# Designing a helical minibinder for a bacterial cyclic nucleotide-binding protein

How can a small protein cover a long, largely greasy surface while satisfying the polar groups scattered along it? That is the problem posed by this bacterial cyclic nucleotide-binding domain-containing protein, whose site mixes leucines, valines and alanines with charged side chains. The starting binder lays two helices against it. All structures and effects on binding described here are computer predictions, not laboratory measurements.

Target sequence: MTDHLAPFADLPEVAFAAGDVVVREGGTEGALWVLVSGALQVRKGAVVVNAVTRPGALIGEISALLGRPYGATVEATEPSVMRCAANGPALLASNPAIARLVAVGLAERLDFVTSYLADLKQQYGDAPGLTMVSDVLNRLALRQTAPARPGSARDPQPDY

Starting binder sequence: SEERKELIRILAYIAEDLADDLAEIVEKYFPEGPEAEEIREIVKKARKRLKDIVKDLMEEDEQ

The two are predicted to dock like this:
């Protein structure tokens, strides 16, 4: 279930066209967004670091939790629908379980990145380049959007 | 090579950002109890591991 979406249920939906920016790196609006449908990408400068396709994914949560400018630009890669809490900090104050959810997600990403760095050590002889950077970023995105397949049956693919 | 060093720098930056944000969220929103202590240990381990891995990879690359 997507119970973390309950605080957003009464908020208006906002439509974005492909290419539209949801939040900009450096922005201070403090708005917190949730993806209802569609697909987004996350980039720092010119480098895409993540793709977001899971309904219920939060955007701007770190900025709202920590009172910081947005750390990355998030833009729609296809027509998308989102819901917005214009005062993200207020919504988070009323819903403390969201901070714990965010912390778990950060821990998972941290484990992934440090494990990938360890794997680079094992790939002795490889010459990393721009293709390698792209592969790492795609794997980070896949981690974030790995098949949350309908029903959460907990049937991971045993292959690979 | 310079591409490998750049990849390591990008990944280290991402990992350091994640660790810093995670630590700050814990201290700000749920600083007490076994959950907080567990997450602090995760951050501490990750920072140490990251430092060691990056050091090894950069030295190996510079031979």
């Amino acid at each position: 279930m997507t119970d973390h979406l309950a605080p957003f249920a009464d908020l208006p939906e906002v439509a974005f066209a492909a290419g539209d920016v949801v939040v900009r790196e450096g922005g201070t609006e403090g708005a917190l967004w949730v993806l209802v449908s569609g697909a987004l990408q996350v980039r720092k400068g010119a480098v895409v670091v993540n793709a977001v396709t899971r309904p219920g994914a939060l955007i701007g949560e770190i900025s709202a939790l920590l009172g910081r400018p947005y750390g990355a630009t998030v833009e729609a890669t296809e027509p998308s629908v989102m819901r917005c809490a214009a005062n993200g900090p207020a919504l988070l104050a009323s819903n403390p379980a969201i901070a714990r959810l965010v912390a778990v997600g950060l821990a998972e990403r941290l484990d992934f990145v440090t494990s990938y760095l360890a794997d680079l050590k094992q790939q002795y002889g490889d010459a990393p380049g721009l293709t390698m950077v792209s592969d790492v970023l795609n794997r980070l995105a896949l981690r974030q959007t790995a098949p949350a397949r309908p029903g959460s049956a907990r049937d991971p693919q045993p292959d690979y | 090579s310079e591409e490998r060093k750049e990849l390591i720098r990008i990944l280290a930056y991402i990992a350091e950002d994640l660790a810093d944000d995670l630590a700050e969220i814990v201290e700000k929103y749920f600083p007490e109890g076994p959950e907080a202590e567990e997450i602090r240990e995760i951050v501490k381990k990750a920072r140490k591991r990251l430092k060691d891995i990056v050091k090894d990879l950069m030295e190996e690359d510079e031979q």

Each trial makes one or two replacements in the binder and is compared with the current lead, the best design up to that point.

## 1. What do L7I and R49K do together?

Predicted affinity is about the same, so the starting design remains the current lead. In the first helix, L7 lies against target L120, M132 and V133, whereas I7 keeps V133 and meets P128. In the second, R49 only grazes the target and K49 makes no lasting contact. Both replacements preserve chemical character, which may explain the tolerance.

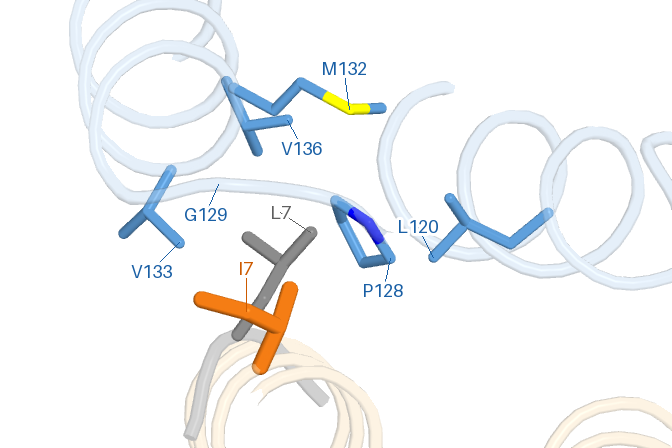
L7I beside target L120, P128, M132 and V133, with the old side chain gray, the new one orange and target residues blue. Throughout, dashed lines are the polar contacts of just the one model drawn; the description keeps to bonds found in a majority of the models.

## 2. How does the binder fare with R4M and L11R?

It is a better predicted binder, and both replacements carry forward. In the first helix, R4 rests on target P128, while M4 reaches L120, Y124, A127 and M132, a mostly nonpolar patch that plausibly suits methionine. R11 keeps the leucine's contact with target L117 but gives up Y116. The whole binder also shifts, so neither replacement can take the credit alone.

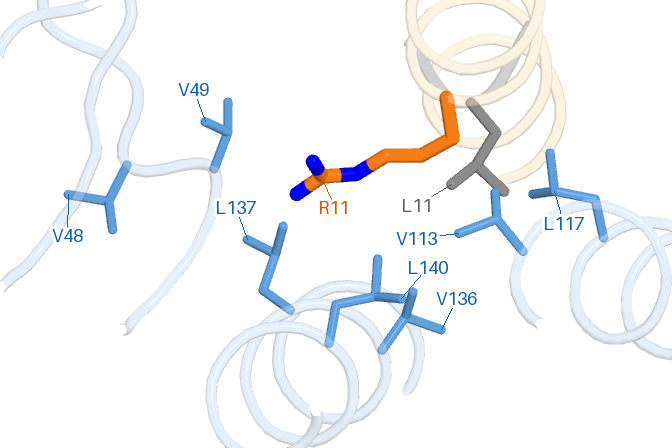
L11R with target V48, V49, L117 and L137.

## 3. What follows from I39M?

Predicted affinity hardly moves, and I39 stays. This second-helix residue touches target A103, and methionine extends the contact to V104. Either hydrophobic side chain appears adequate.

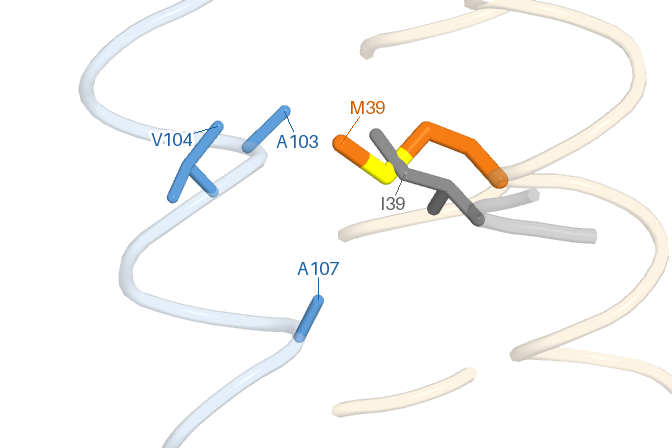
I39M with target A103, V104 and A107.

## 4. What is the effect of A46V?

The result is a far poorer predicted binder and is set aside. A46, midway along the second helix, sits against target L110. Valine also touches T114, but the binder moves: its K45 and R49 form salt bridges with target D111, while its L18 loses R109 and its A19 loses L110. The branched side chain probably needs more room than this spot offers.

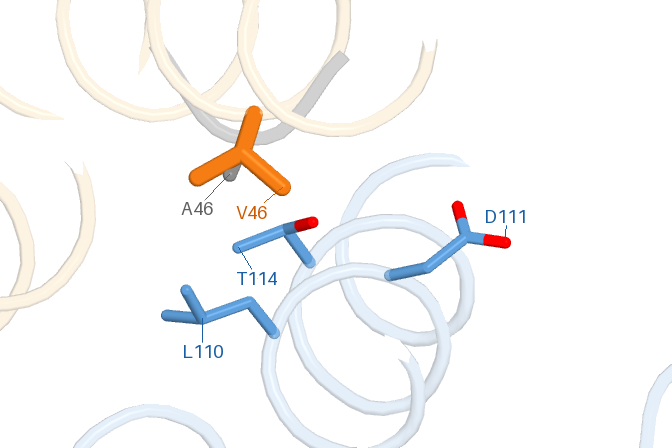
A46V with target L110, D111 and T114, the old binder overlaid on the new pose.

## 5. Where does M4T leave the design?

Predicted affinity is essentially level, and M4 is retained. Of the methionine's target partners, L120, Y124, A127 and M132, the shorter threonine keeps only Y124. Broad coverage of this patch therefore seems dispensable.

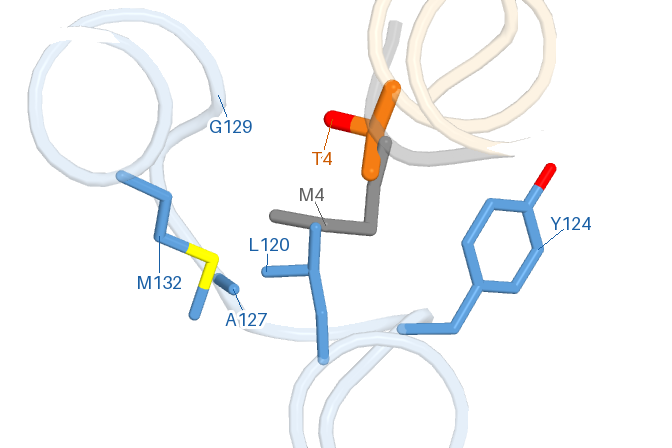
M4T with target L120, Y124, A127 and M132.

## 6. What about pairing K5R with K28R?

The pair is neither a better nor a poorer predicted binder to any clear degree, so both lysines stay. At the start of the first helix, R5 loses the lysine's contact with target Y124. At its far end, K28 hydrogen-bonds to the backbone of target L65, whereas R28 bonds to the backbone of L66 and leans on that residue. Either basic side chain can evidently donate such a bond.

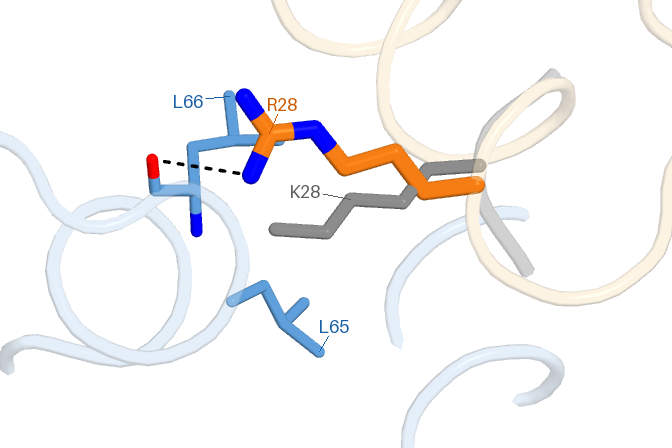
K28R with target L65 and L66.

## 7. What happens with A46S?

Predicted affinity is higher, and S46 joins the current lead. Serine keeps the alanine's contact with target L110 and adds T114, whose side chain it hydrogen-bonds in later models. Valine also reaches T114, so proximity alone is not enough. The likely advantage is a hydroxyl delivered with little extra bulk.

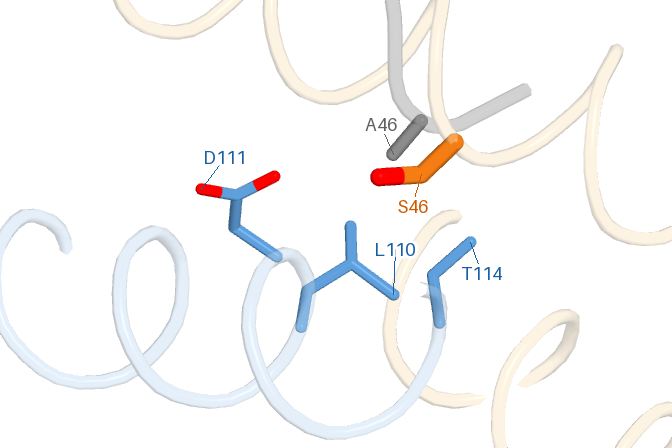
A46S with target L110, D111 and T114.

## 8. How do S1I and I8Q affect the binder?

Predicted affinity is much lower, and neither is kept. At the binder's tip, S1 brushes target Y124, while I1 rests on G129. In the first helix, I8 contacts target L120 and K121, while Q8 contacts L117 and L120. A hydrogen bond that the current lead makes from R11 to the backbone of target V48 disappears. A polar amide among leucines may be costly, but the two replacements are not separated here.

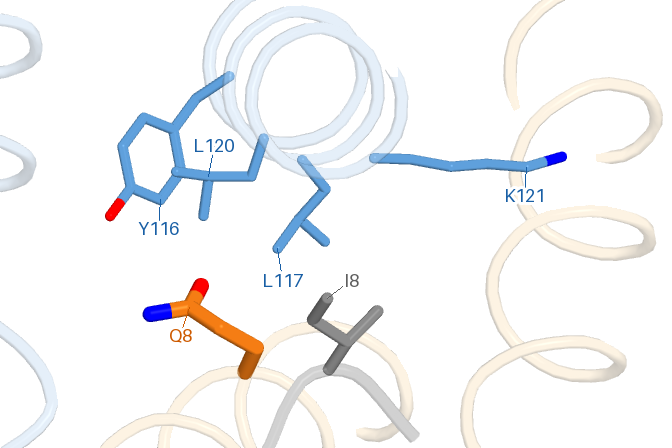
I8Q with target L117, L120 and K121.

## 9. What does F30M bring?

It gives a better predicted binder, which becomes the current lead. In the loop between the helices, F30 touches target R100 and A103, and M30 keeps only A103. Elsewhere, binder M4 gains target V133 and binder I39 gains V104, while other contacts lapse, including the hydrogen bond from binder K28. The contacts offer no clear explanation, though a flexible side chain might let the helices settle more comfortably.

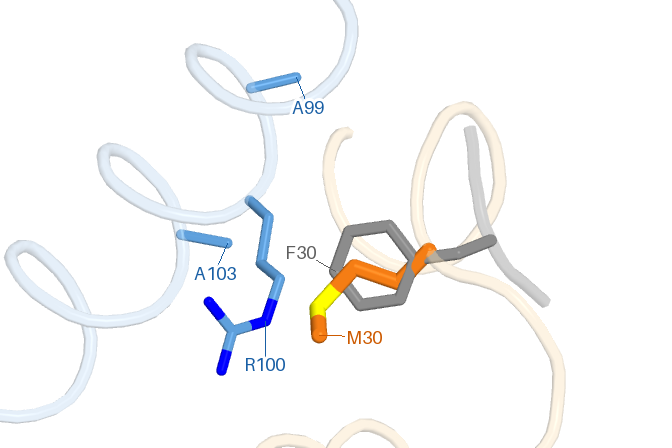
F30M with target A99, R100 and A103.

## 10. How does S46L compare?

Predicted affinity is far lower, so serine stays. Leucine touches target D111 as well as L110 and T114, but cannot make the hydrogen bond to T114. Farther away, binder R11 loses target V48 and binder I14 loses K44. Taken with valine, this suggests that bulk at position 46 disturbs how the binder sits.

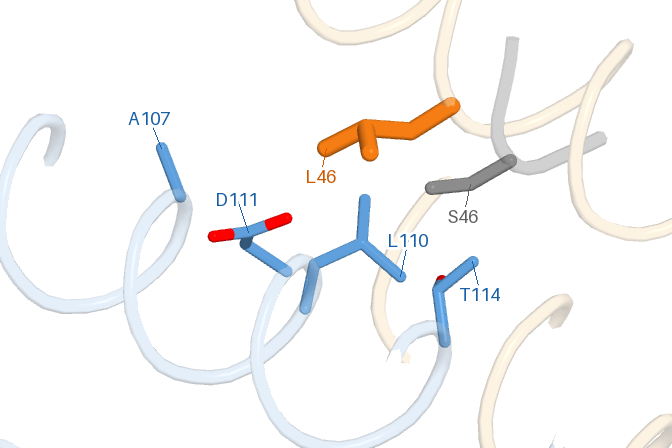
S46L with target L110, D111 and T114.

## 11. What comes of Y29F?

There is little change in predicted affinity, and Y29 remains. At the end of the first helix, both rings lie against target L65 and A99, but phenylalanine lacks the hydroxyl that bonds to the L65 backbone. The ring's packing seems to matter more than that bond.

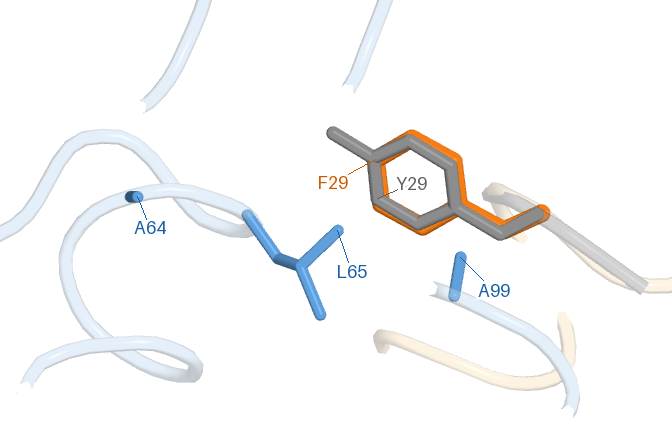
Y29F with target A64, L65 and A99.

## 12. What does I25L do?

This is a much poorer predicted binder, and isoleucine is kept. I25, late in the first helix, contacts target L65 and L66, whereas leucine holds only L65. Binder I14 also loses target K44 and V49, and binder R11 loses its bond to V48. The two isomers are the same size, so the position of the branch probably decides the fit.

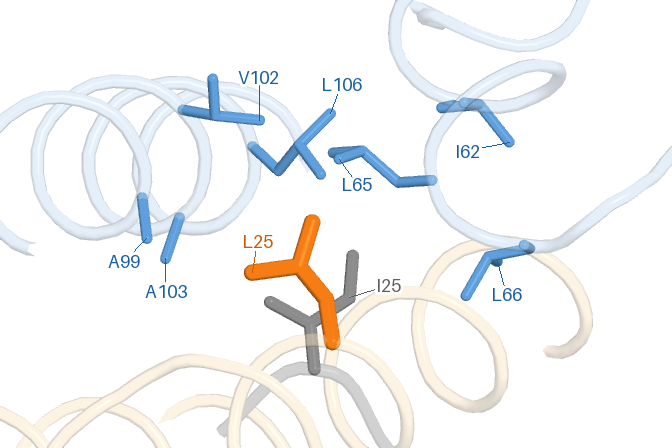
I25L with target I62, L65, L66 and L106.

## 13. How does the design respond to I8E?

Its predicted affinity is much lower, and the current lead stands. I8 sits against target L120, which glutamate scarcely reaches, and the bond from binder R11 to target V48 is again lost. A carboxylate is a poor partner for leucine. This single replacement suggests that position 8 needs a nonpolar side chain, consistent with the glutamine trial.

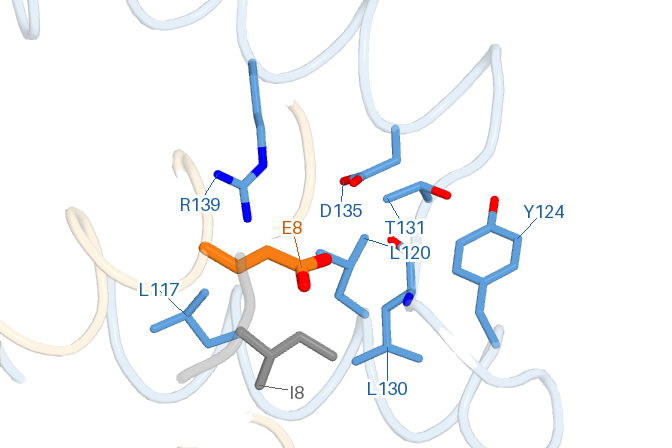
I8E with target L117, L120 and Y124.

## 14. What results from M4R with I14N?

They make a far poorer predicted binder and are dropped. M4, now against target Y124, L130 and V133, gives way to an arginine that bonds to the Y124 backbone and touches A127. I14, midway along the first helix, lies on target K44 and V49, while asparagine finds no stable partner. Binder R11 also loses its bond to V48. Lost nonpolar packing is a plausible cause, but either replacement could be responsible.

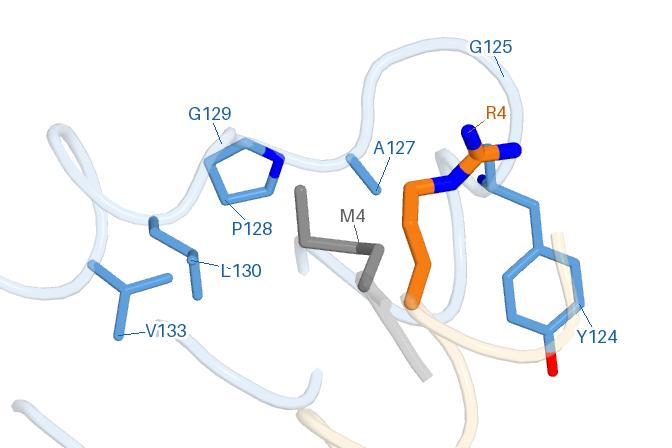
M4R with target Y124, A127, L130 and V133.

## 15. What is the outcome of L22F?

Predicted affinity is far lower, so leucine stays. L22, in the first helix, nestles against target A103, L106 and A107. With phenylalanine, the binder cannot be placed reliably, so there are no new contacts to interpret. The rigid ring may simply be too large.

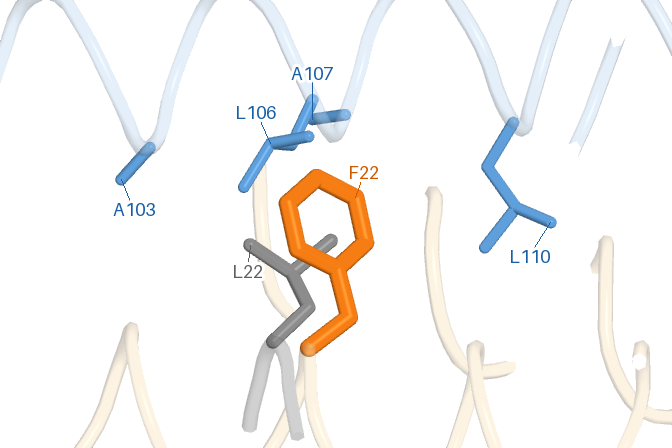
L22F with target A103, L106, A107 and L110.

## 16. And what of L22V?

Predicted affinity is about unchanged, and the current lead keeps L22. Valine retains target L106 and A107 but loses A103, which binder I25 now touches. The position seems to accept a smaller aliphatic side chain much more readily than an aromatic one.

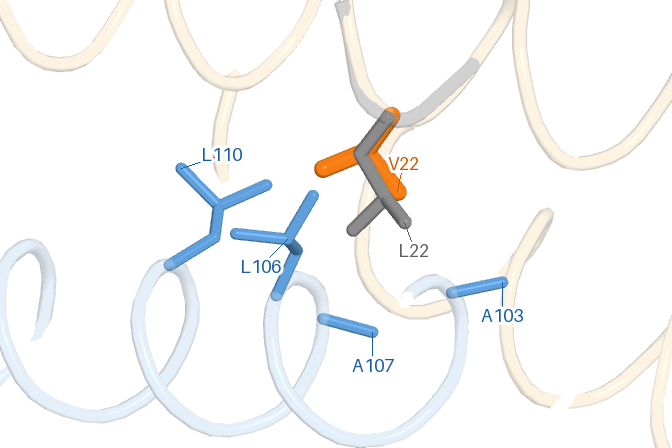
L22V with target A103, L106, A107 and L110.

## What this target wants

The best design carries R4M, L11R, F30M and A46S. It is a far better predicted binder than the start, and its interface is modelled with confidence.

Final binder sequence: SEEMKELIRIRAYIAEDLADDLAEIVEKYMPEGPEAEEIREIVKKSRKRLKDIVKDLMEEDEQ

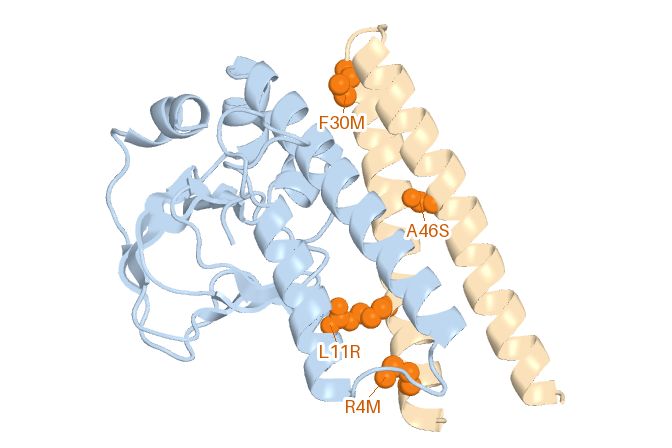
The final complex, with the target pale blue, the binder pale orange and side chains that differ from the start as orange spheres.

The predictions favor a well-fitted aliphatic face on the binder's first helix: a nonpolar residue at 8 against target L120, leucine or valine at 22 against L106 and A107, and isoleucine at 25 against L65 and L66. In the second helix, they favor a small side chain at 46, with serine the best of those tried beside target T114. Methionine is preferred to phenylalanine at 30, while positions 4, 29 and 39 allow some variation.

Binder I14, L18, L50 and I53 extend the modelled packing, and R11 bonds to the backbone of target V48. Salt bridges join binder D21 and E24 to target R68, binder E35 to R100, and binder D56 to K121. None of these binder residues is tested alone, so their individual worth is uncertain.

The predictions argue against valine or leucine at 46, phenylalanine at 22, leucine at 25 and glutamate at 8, and less firmly against glutamine at 8 or asparagine at 14. On this greasy surface, they favor side chains of a fitting shape over ones that merely add hydrophobic bulk.